The binder covered a patch of the archaeal large ribosomal subunit protein eL30 where a loop runs beside a helix. The loop presented a glycine, a lysine, a proline, a phenylalanine and a leucine, the helix added more nonpolar surface, and an arginine from another helix lay nearby.

Target sequence: MDLNREIRQAVTTGKVILGPEKSLKSLKLGHAKSVILALNCSEAVRADIEHYAKLAGIPIHFYQGDSAELGLACGKPFLVSVMTVLDPGSSNILNIGGT

Starting binder, a helical minibinder of 78 residues: SDATFFRIREILFKIEAGGEEGYEELLWELVEEGKKASLRELEKALKVAKKLRKKSKYQKARLRYIEKWLRNLIAERQ

Backbone model:
Amino acid sequence: MDLNREIRQAVTTGKVILGPEKSLKSLKLGHAKSVILALNCSEAVRADIEHYAKLAGIPIHFYQGDSAELGLACGKPFLVSVMTVLDPGSSNILNIGGT
Amino acid sequence: SDATFFRIREILFKIEAGGEEGYEELLWELVEEGKKASLRELEKALKVAKKLRKKSKYQKARLRYIEKWLRNLIAERQ
């Protein structure tokens, strides 16, 4: 799986949330299907994400790059520390981690 | 037509001018214009971003990141 391609595909054809505050809200509302964290995501944000993802039964995956690299993978000119998938669209993004 | 290029160029000038107020809105505008832009318009925008970065006193990091983003868009079109 080319993870960068699947991330971009999910952003263009699916429904994703970018940023920690909106991602936490989506986790609390039960709309999230998975979460991707940049390697430099702050400890405070990661702890909150882990807490609510565990309650919701949602997998967390670490992107093997920092927030600048994840932002570019999303096709955005801004940093992305947290990416939450609501709808994978035509991507295979929900199959990362091989299970 | 170069209409999308001229809009992108205006956004790049505003980004180089600096300031935190409205910066997030400028980035979202840039995303929307980048979707509409042709390959030729993106290539011209990249040239402008490079020139602005070289001359910029305070915004080199922002513009360098935007250059990377433009290069990725150009590569996707090819």
């Amino acid at each position: 799986m080319d993870l960068n391609r699947e991330i971009r595909q999910a952003v263009t054809t699916g429904k994703v949330i970018l940023g920690p505050e909106k991602s936490l809200k989506s986790l609390k509302l039960g709309h999230a299907k998975s979460v991707i964290l940049a390697l430099n995501c702050s400890e405070a944000v990661r702890a909150d994400i882990e807490h609510y993802a565990k309650l919701a039964g949602i997998p967390i995956h670490f992107y093997q790059g920092d927030s600048a690299e994840l932002g570019l993978a999303c096709g955005k000119p801004f940093l992305v520390s947290v990416m939450t998938v609501l709808d994978p669209g035509s991507s295979n993004i929900l199959n990362i981690g091989g299970t | 037509s170069d209409a999308t290029f001229f809009r992108i160029r205006e956004i790049l000038f505003k980004i180089e001018a600096g300031g935190e107020e409205g910066y997030e809105e400028l980035l979202w505008e840039l995303v929307e214009e980048g979707k509409k832009a042709s390959l030729r318009e993106l290539e011209k925008a990249l040239k402008v971003a490079k020139k602005l970065r070289k001359k910029s006193k305070y915004q080199k990091a922002r513009l360098r990141y935007i250059e990377k983003w433009l290069r990725n868009l150009i590569a996707e079109r090819q």

All structures here were predicted, and the binding outcomes were computed from their interfaces rather than measured.

At the start, binder helix 2 placed L27, W28, L30 and V31 against the target loop, G75 to L79. Binder helix 4 carried Y65, K68, W69 and E76, which between them reached that loop and the target's A68, L72 and R8. Each mutant was built on and compared with the template, meaning the best design so far.

## L27M

L27M made predicted binding far weaker. The leucine, on binder helix 2, had rested against target P77 and F78, whereas the methionine mutant could not be placed reliably on the target. Methionine is also nonpolar, so its unbranched, more flexible shape may have mattered in this template.

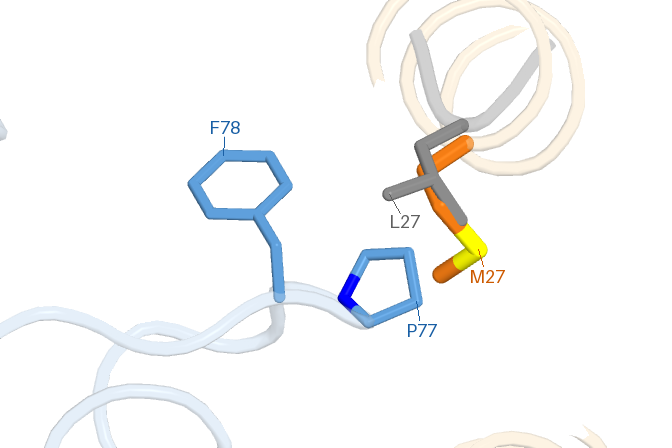
L27M laid onto the template's pose near target P77 and F78, with the old side chain gray, the new one orange and target residues blue. Only one of the repeated predictions is pictured each time, with dashes for its possible hydrogen bonds; the discussion ignores those that don't recur across predictions.

## T4I

With T4I, computed binding stayed about the same. This position lay on binder helix 1, where neither threonine nor isoleucine made lasting contact with the target. The added nonpolar surface presumably had nothing there to cover, and the mutation was not kept.

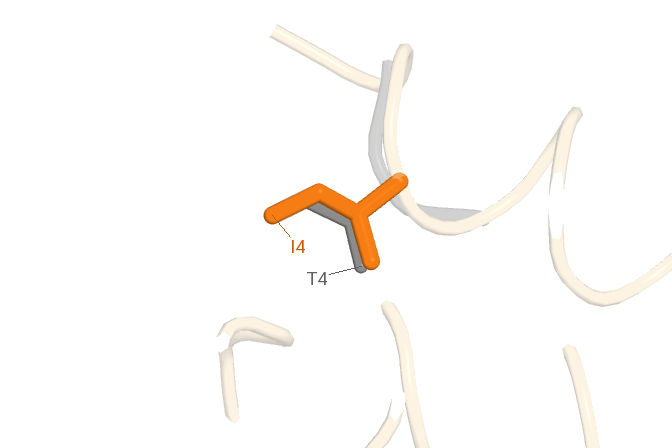
T4I, with no target residue near enough to be drawn.

## W28Q

Computed binding went down sharply with W28Q. The tryptophan on binder helix 2 had lain against target F78, and with glutamine the prediction settled on no dependable complex. A small polar amide was probably a poor substitute for a broad ring beside phenylalanine.

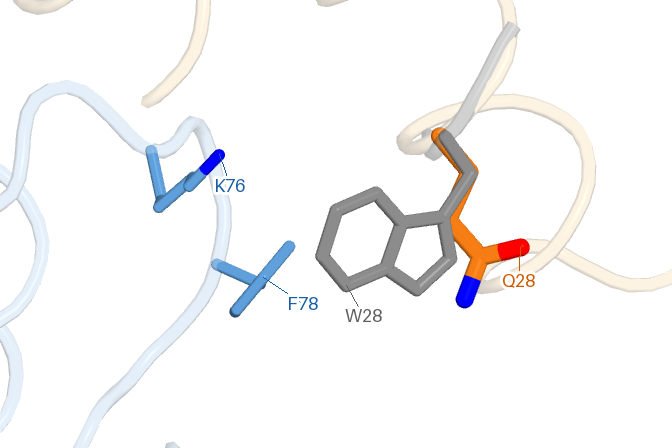
W28Q overlaid on the template's pose, with target K76 and F78.

## W28H

The predicted effect of W28H was strongly negative. In place of the packing between binder W28 and target F78 came an uncertain arrangement of the two chains. Histidine retains an aromatic ring, but it may have been too small or too polar for the spot.

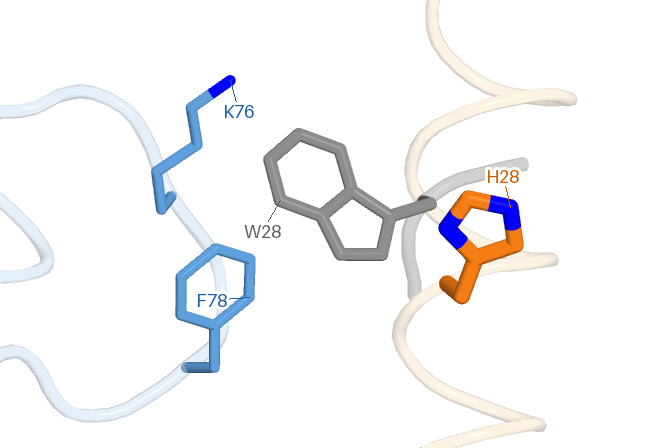
W28H beside target K76 and F78.

## W28F

W28F was predicted to diminish binding greatly. Even with a nonpolar ring available for target F78, the binder found no convincing position. Together, the three replacements suggested that the size and shape of tryptophan's fused rings mattered, beyond aromatic character alone.

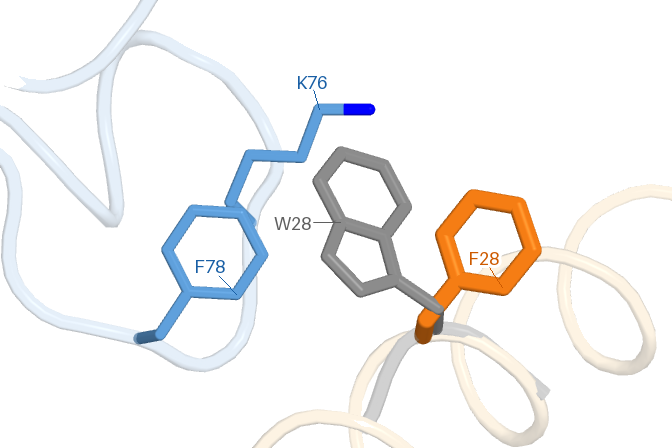
W28F laid onto the template's pose, near target K76 and F78.

## E76K

Predicted binding was much weaker after E76K. The glutamate on binder helix 4 had formed a salt bridge with target R8, and the mutant's placement was unreliable. The likely explanation was that reversing the charge exchanged an attraction for repulsion between two positive side chains.

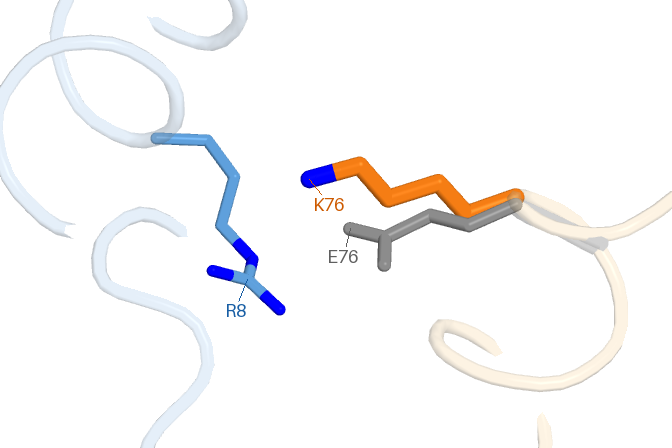
E76K superimposed on the template's pose, with target R8.

## L30E

L30E sent computed binding far down. Binder L30, on helix 2, had touched the ring of target P77, and no trustworthy complex emerged with glutamate. Burying a carboxylate against proline strips away water without supplying a polar partner, which may account for the loss.

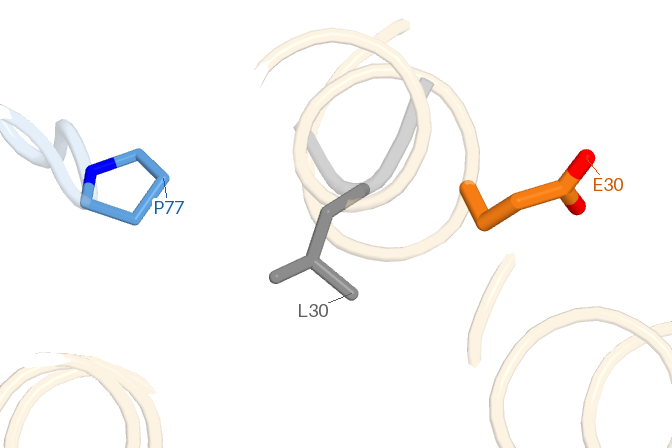
L30E overlaid on the template's pose, next to target P77.

## K35D

K35D was predicted to boost binding. The lysine on binder helix 2 had made no consistent target contact, while the aspartate just grazed target R8. With so light a touch, the benefit plausibly came from replacing a positive charge with a negative one near the arginine. This mutant became the template.

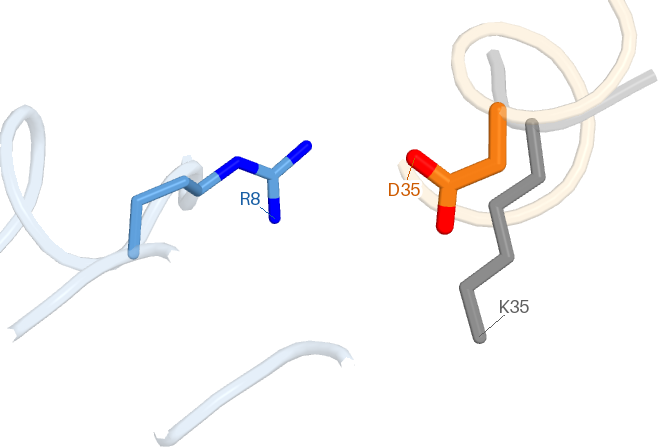
K35D with target R8.

## L27E

L27E had a large negative predicted effect. In this template binder L27 leaned on target F78, and glutamate did so too, while binder Y65 gained a hydrogen bond to the backbone of target K76. These contacts did not explain the drop. The template kept its leucine.

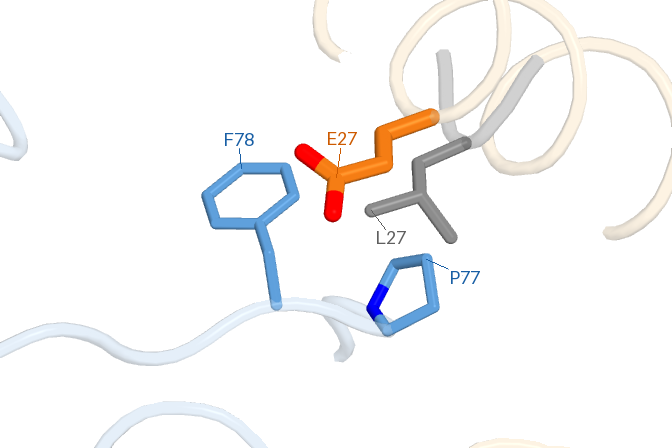
L27E near target P77 and F78.

## V31A

Computed binding went up with V31A. Valine on binder helix 2 had met target K76 and P77, and the smaller alanine reached only P77. Meanwhile binder Y65 gained hydrogen bonds to the backbone of target L72 and K76. Removing bulk may have let the target loop settle better against helix 4. V31A joined K35D in the template.

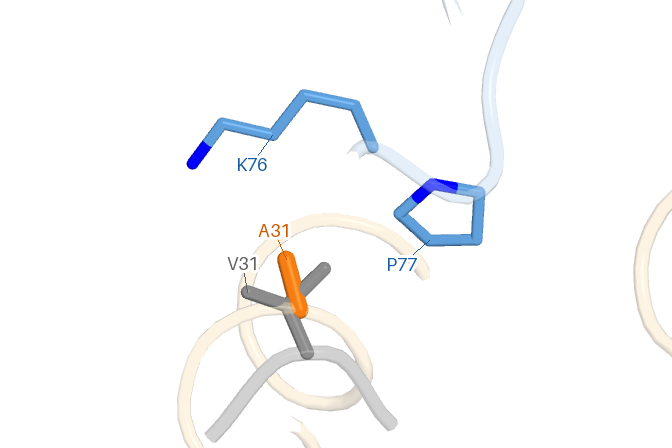
V31A beside target K76 and P77.

## Y65W

Y65W left predicted binding essentially unchanged. The tyrosine on binder helix 4 had nestled among target A68, L72, P77, F78 and L79, with hydrogen bonds to the backbone of A68, L72, K76 and F78. Tryptophan kept only the packing against A68 and L72.

Elsewhere, binder A31 reached target F78, binder W69 reached target L72, and binder D35 traded a salt bridge with target R8 for one with target K76. These adjustments may have offset the losses. Tyrosine stayed in the template.

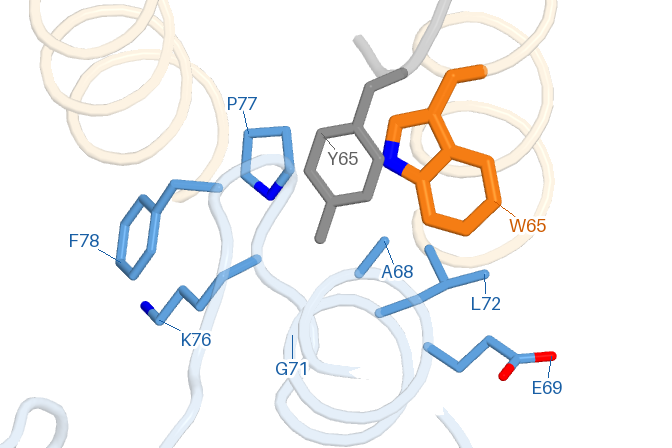
Y65W among target A68, E69, G71, L72, K76, P77 and F78.

## W69N

With W69N, predicted binding became far weaker. The tryptophan on binder helix 4 had stretched across target G75, K76 and P77 and formed a hydrogen bond to the G75 backbone. The mutant had no well-defined docking position. Asparagine can donate a hydrogen bond, but probably lacked the reach and flat surface needed here.

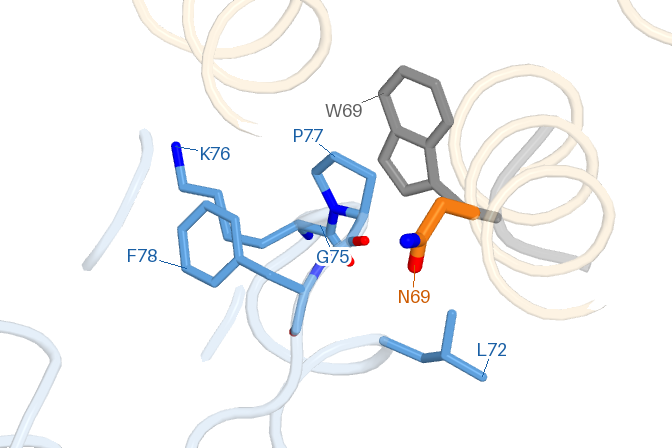
W69N laid onto the template's pose, with target L72, G75, K76, P77 and F78.

## G19N

The predicted effect of G19N was neutral. This residue sat in a binder loop and had no persistent contact with the target as either glycine or asparagine. The loop apparently accepted a side chain without consequence for the interface, and the template remained as it was.

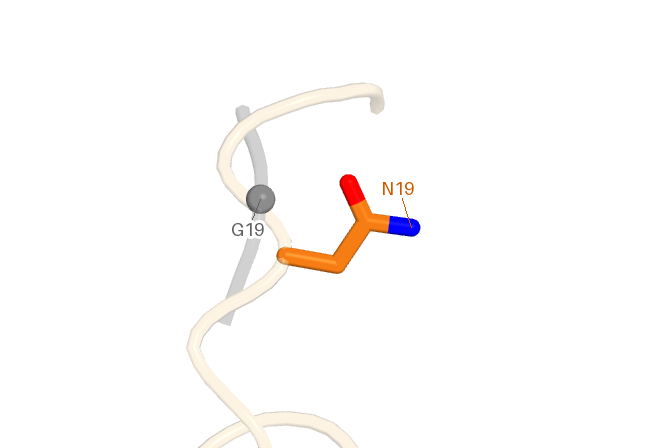
G19N, with no target residue close enough to show.

## L27Y

L27Y made predicted binding stronger. Where the template's leucine had contacted only target F78, tyrosine lay against both P77 and F78. Aromatic rings often pair well with proline and phenylalanine, which may have helped, although this comparison did not show that a ring was required. L27Y was carried forward with V31A and K35D.

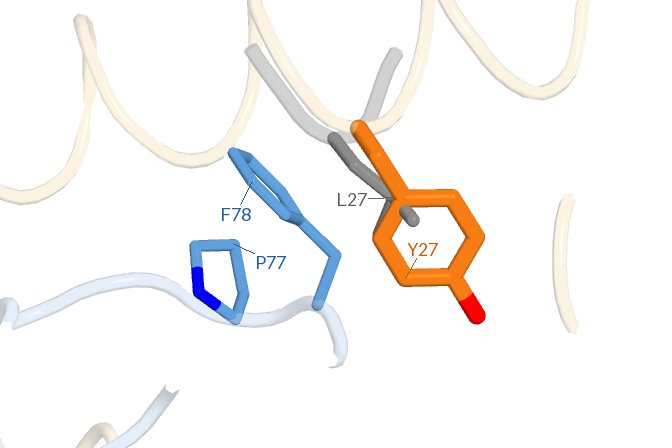
L27Y next to target P77 and F78.

## W69N with Y27 present

On the new template, W69N again drove computed binding steeply down. Binder W69 had still covered target G75, K76 and P77 and bonded to the G75 backbone, and without it the complex was once more uncertain. The tyrosine on helix 2 evidently could not compensate for this loss on helix 4.

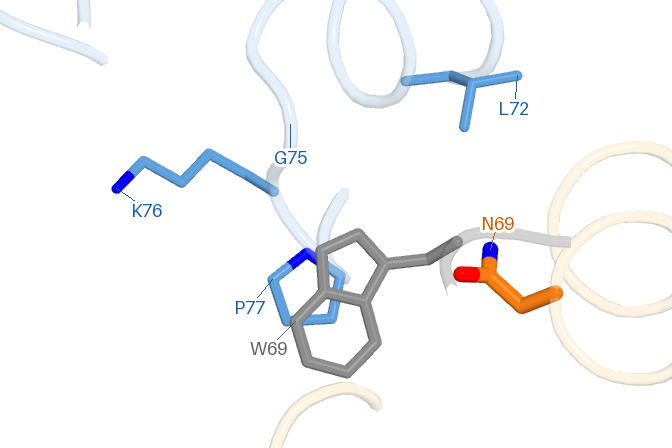
W69N near target L72, G75, K76 and P77.

## Y27W

Computed binding held about level with Y27W. Tryptophan covered target P77 and F78 as tyrosine had, and binder W28 picked up a contact with target K76. There seemed to be room for the larger ring but no advantage in it, so Y27 was retained.

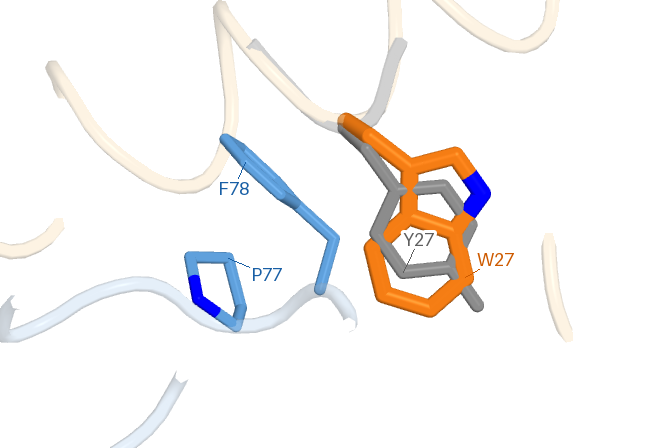
Y27W beside target P77 and F78.

## Y27E

Y27E made little difference to predicted binding. Glutamate kept the contact with target F78 and gave up the one with P77, and the template stayed unchanged.

Glutamate at this position had been very costly earlier, yet the two E27 mutants differed only in having valine or alanine at binder position 31. The preference at position 27 therefore appeared to depend on its neighbour one helical turn away. Neither an aromatic ring nor contact with target P77 could be the whole explanation.

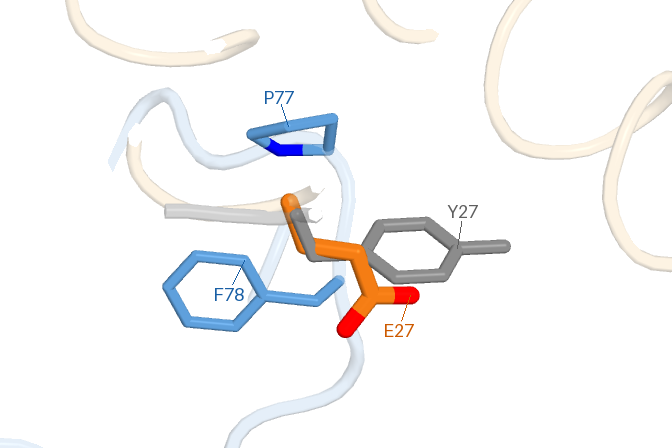
Y27E with target P77 and F78.

## W69Y

W69Y was predicted to diminish binding severely. Tyrosine still lay along target G75, K76 and P77, but the hydrogen bond to the G75 backbone was gone. Taken with the asparagine mutants, this suggested that the position needed both a broad ring and a precisely placed donor, as tryptophan provides. The mutation was not kept.

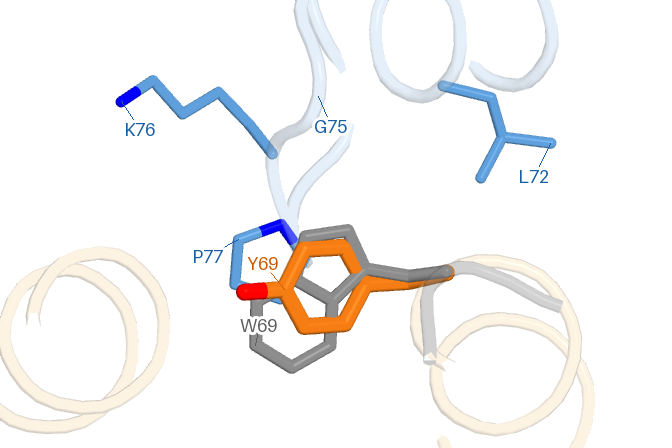
W69Y among target L72, G75, K76 and P77.

## The resulting design

The best design overall was L27Y+V31A+K35D, with predicted binding far stronger than that of the starting binder and a confidently modelled interface.

Final sequence: SDATFFRIREILFKIEAGGEEGYEELYWELAEEGDKASLRELEKALKVAKKLRKKSKYQKARLRYIEKWLRNLIAERQ

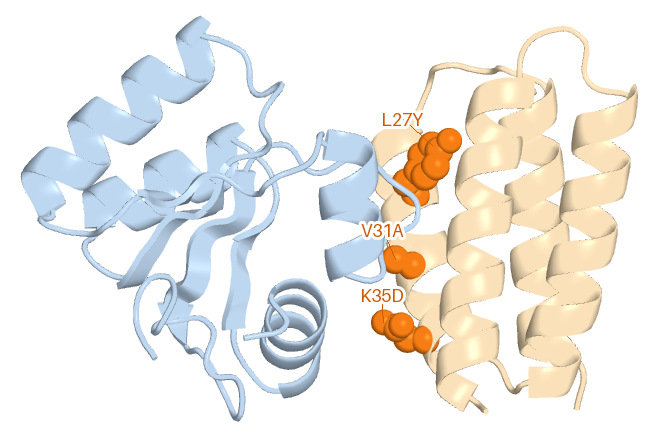
The whole final complex, with the target pale blue, the binder pale orange and the side chains that differ from the start as orange spheres.

## What this target wants from a binder

The predictions favored aromatic side chains around the target loop from G75 to L79. Binder W28, against target F78, and binder W69, across target G75 to P77 with a backbone hydrogen bond, tolerated none of the replacements tried. Binder Y65 spanned the target's helix and loop, although tryptophan did about as well there.

On binder helix 2, the models preferred leucine to glutamate at position 30 and the small alanine to valine at 31, both facing target P77. With A31 present, tyrosine, tryptophan and glutamate performed similarly at binder position 27. Near target R8 the predictions favored acidic side chains, with binder D35 and E76 both forming salt bridges to it in the final design.

The choices to avoid, by these predictions, were smaller residues in place of either interface tryptophan, lysine near target R8, glutamate at binder position 30, and methionine or glutamate at binder position 27 while valine occupied 31.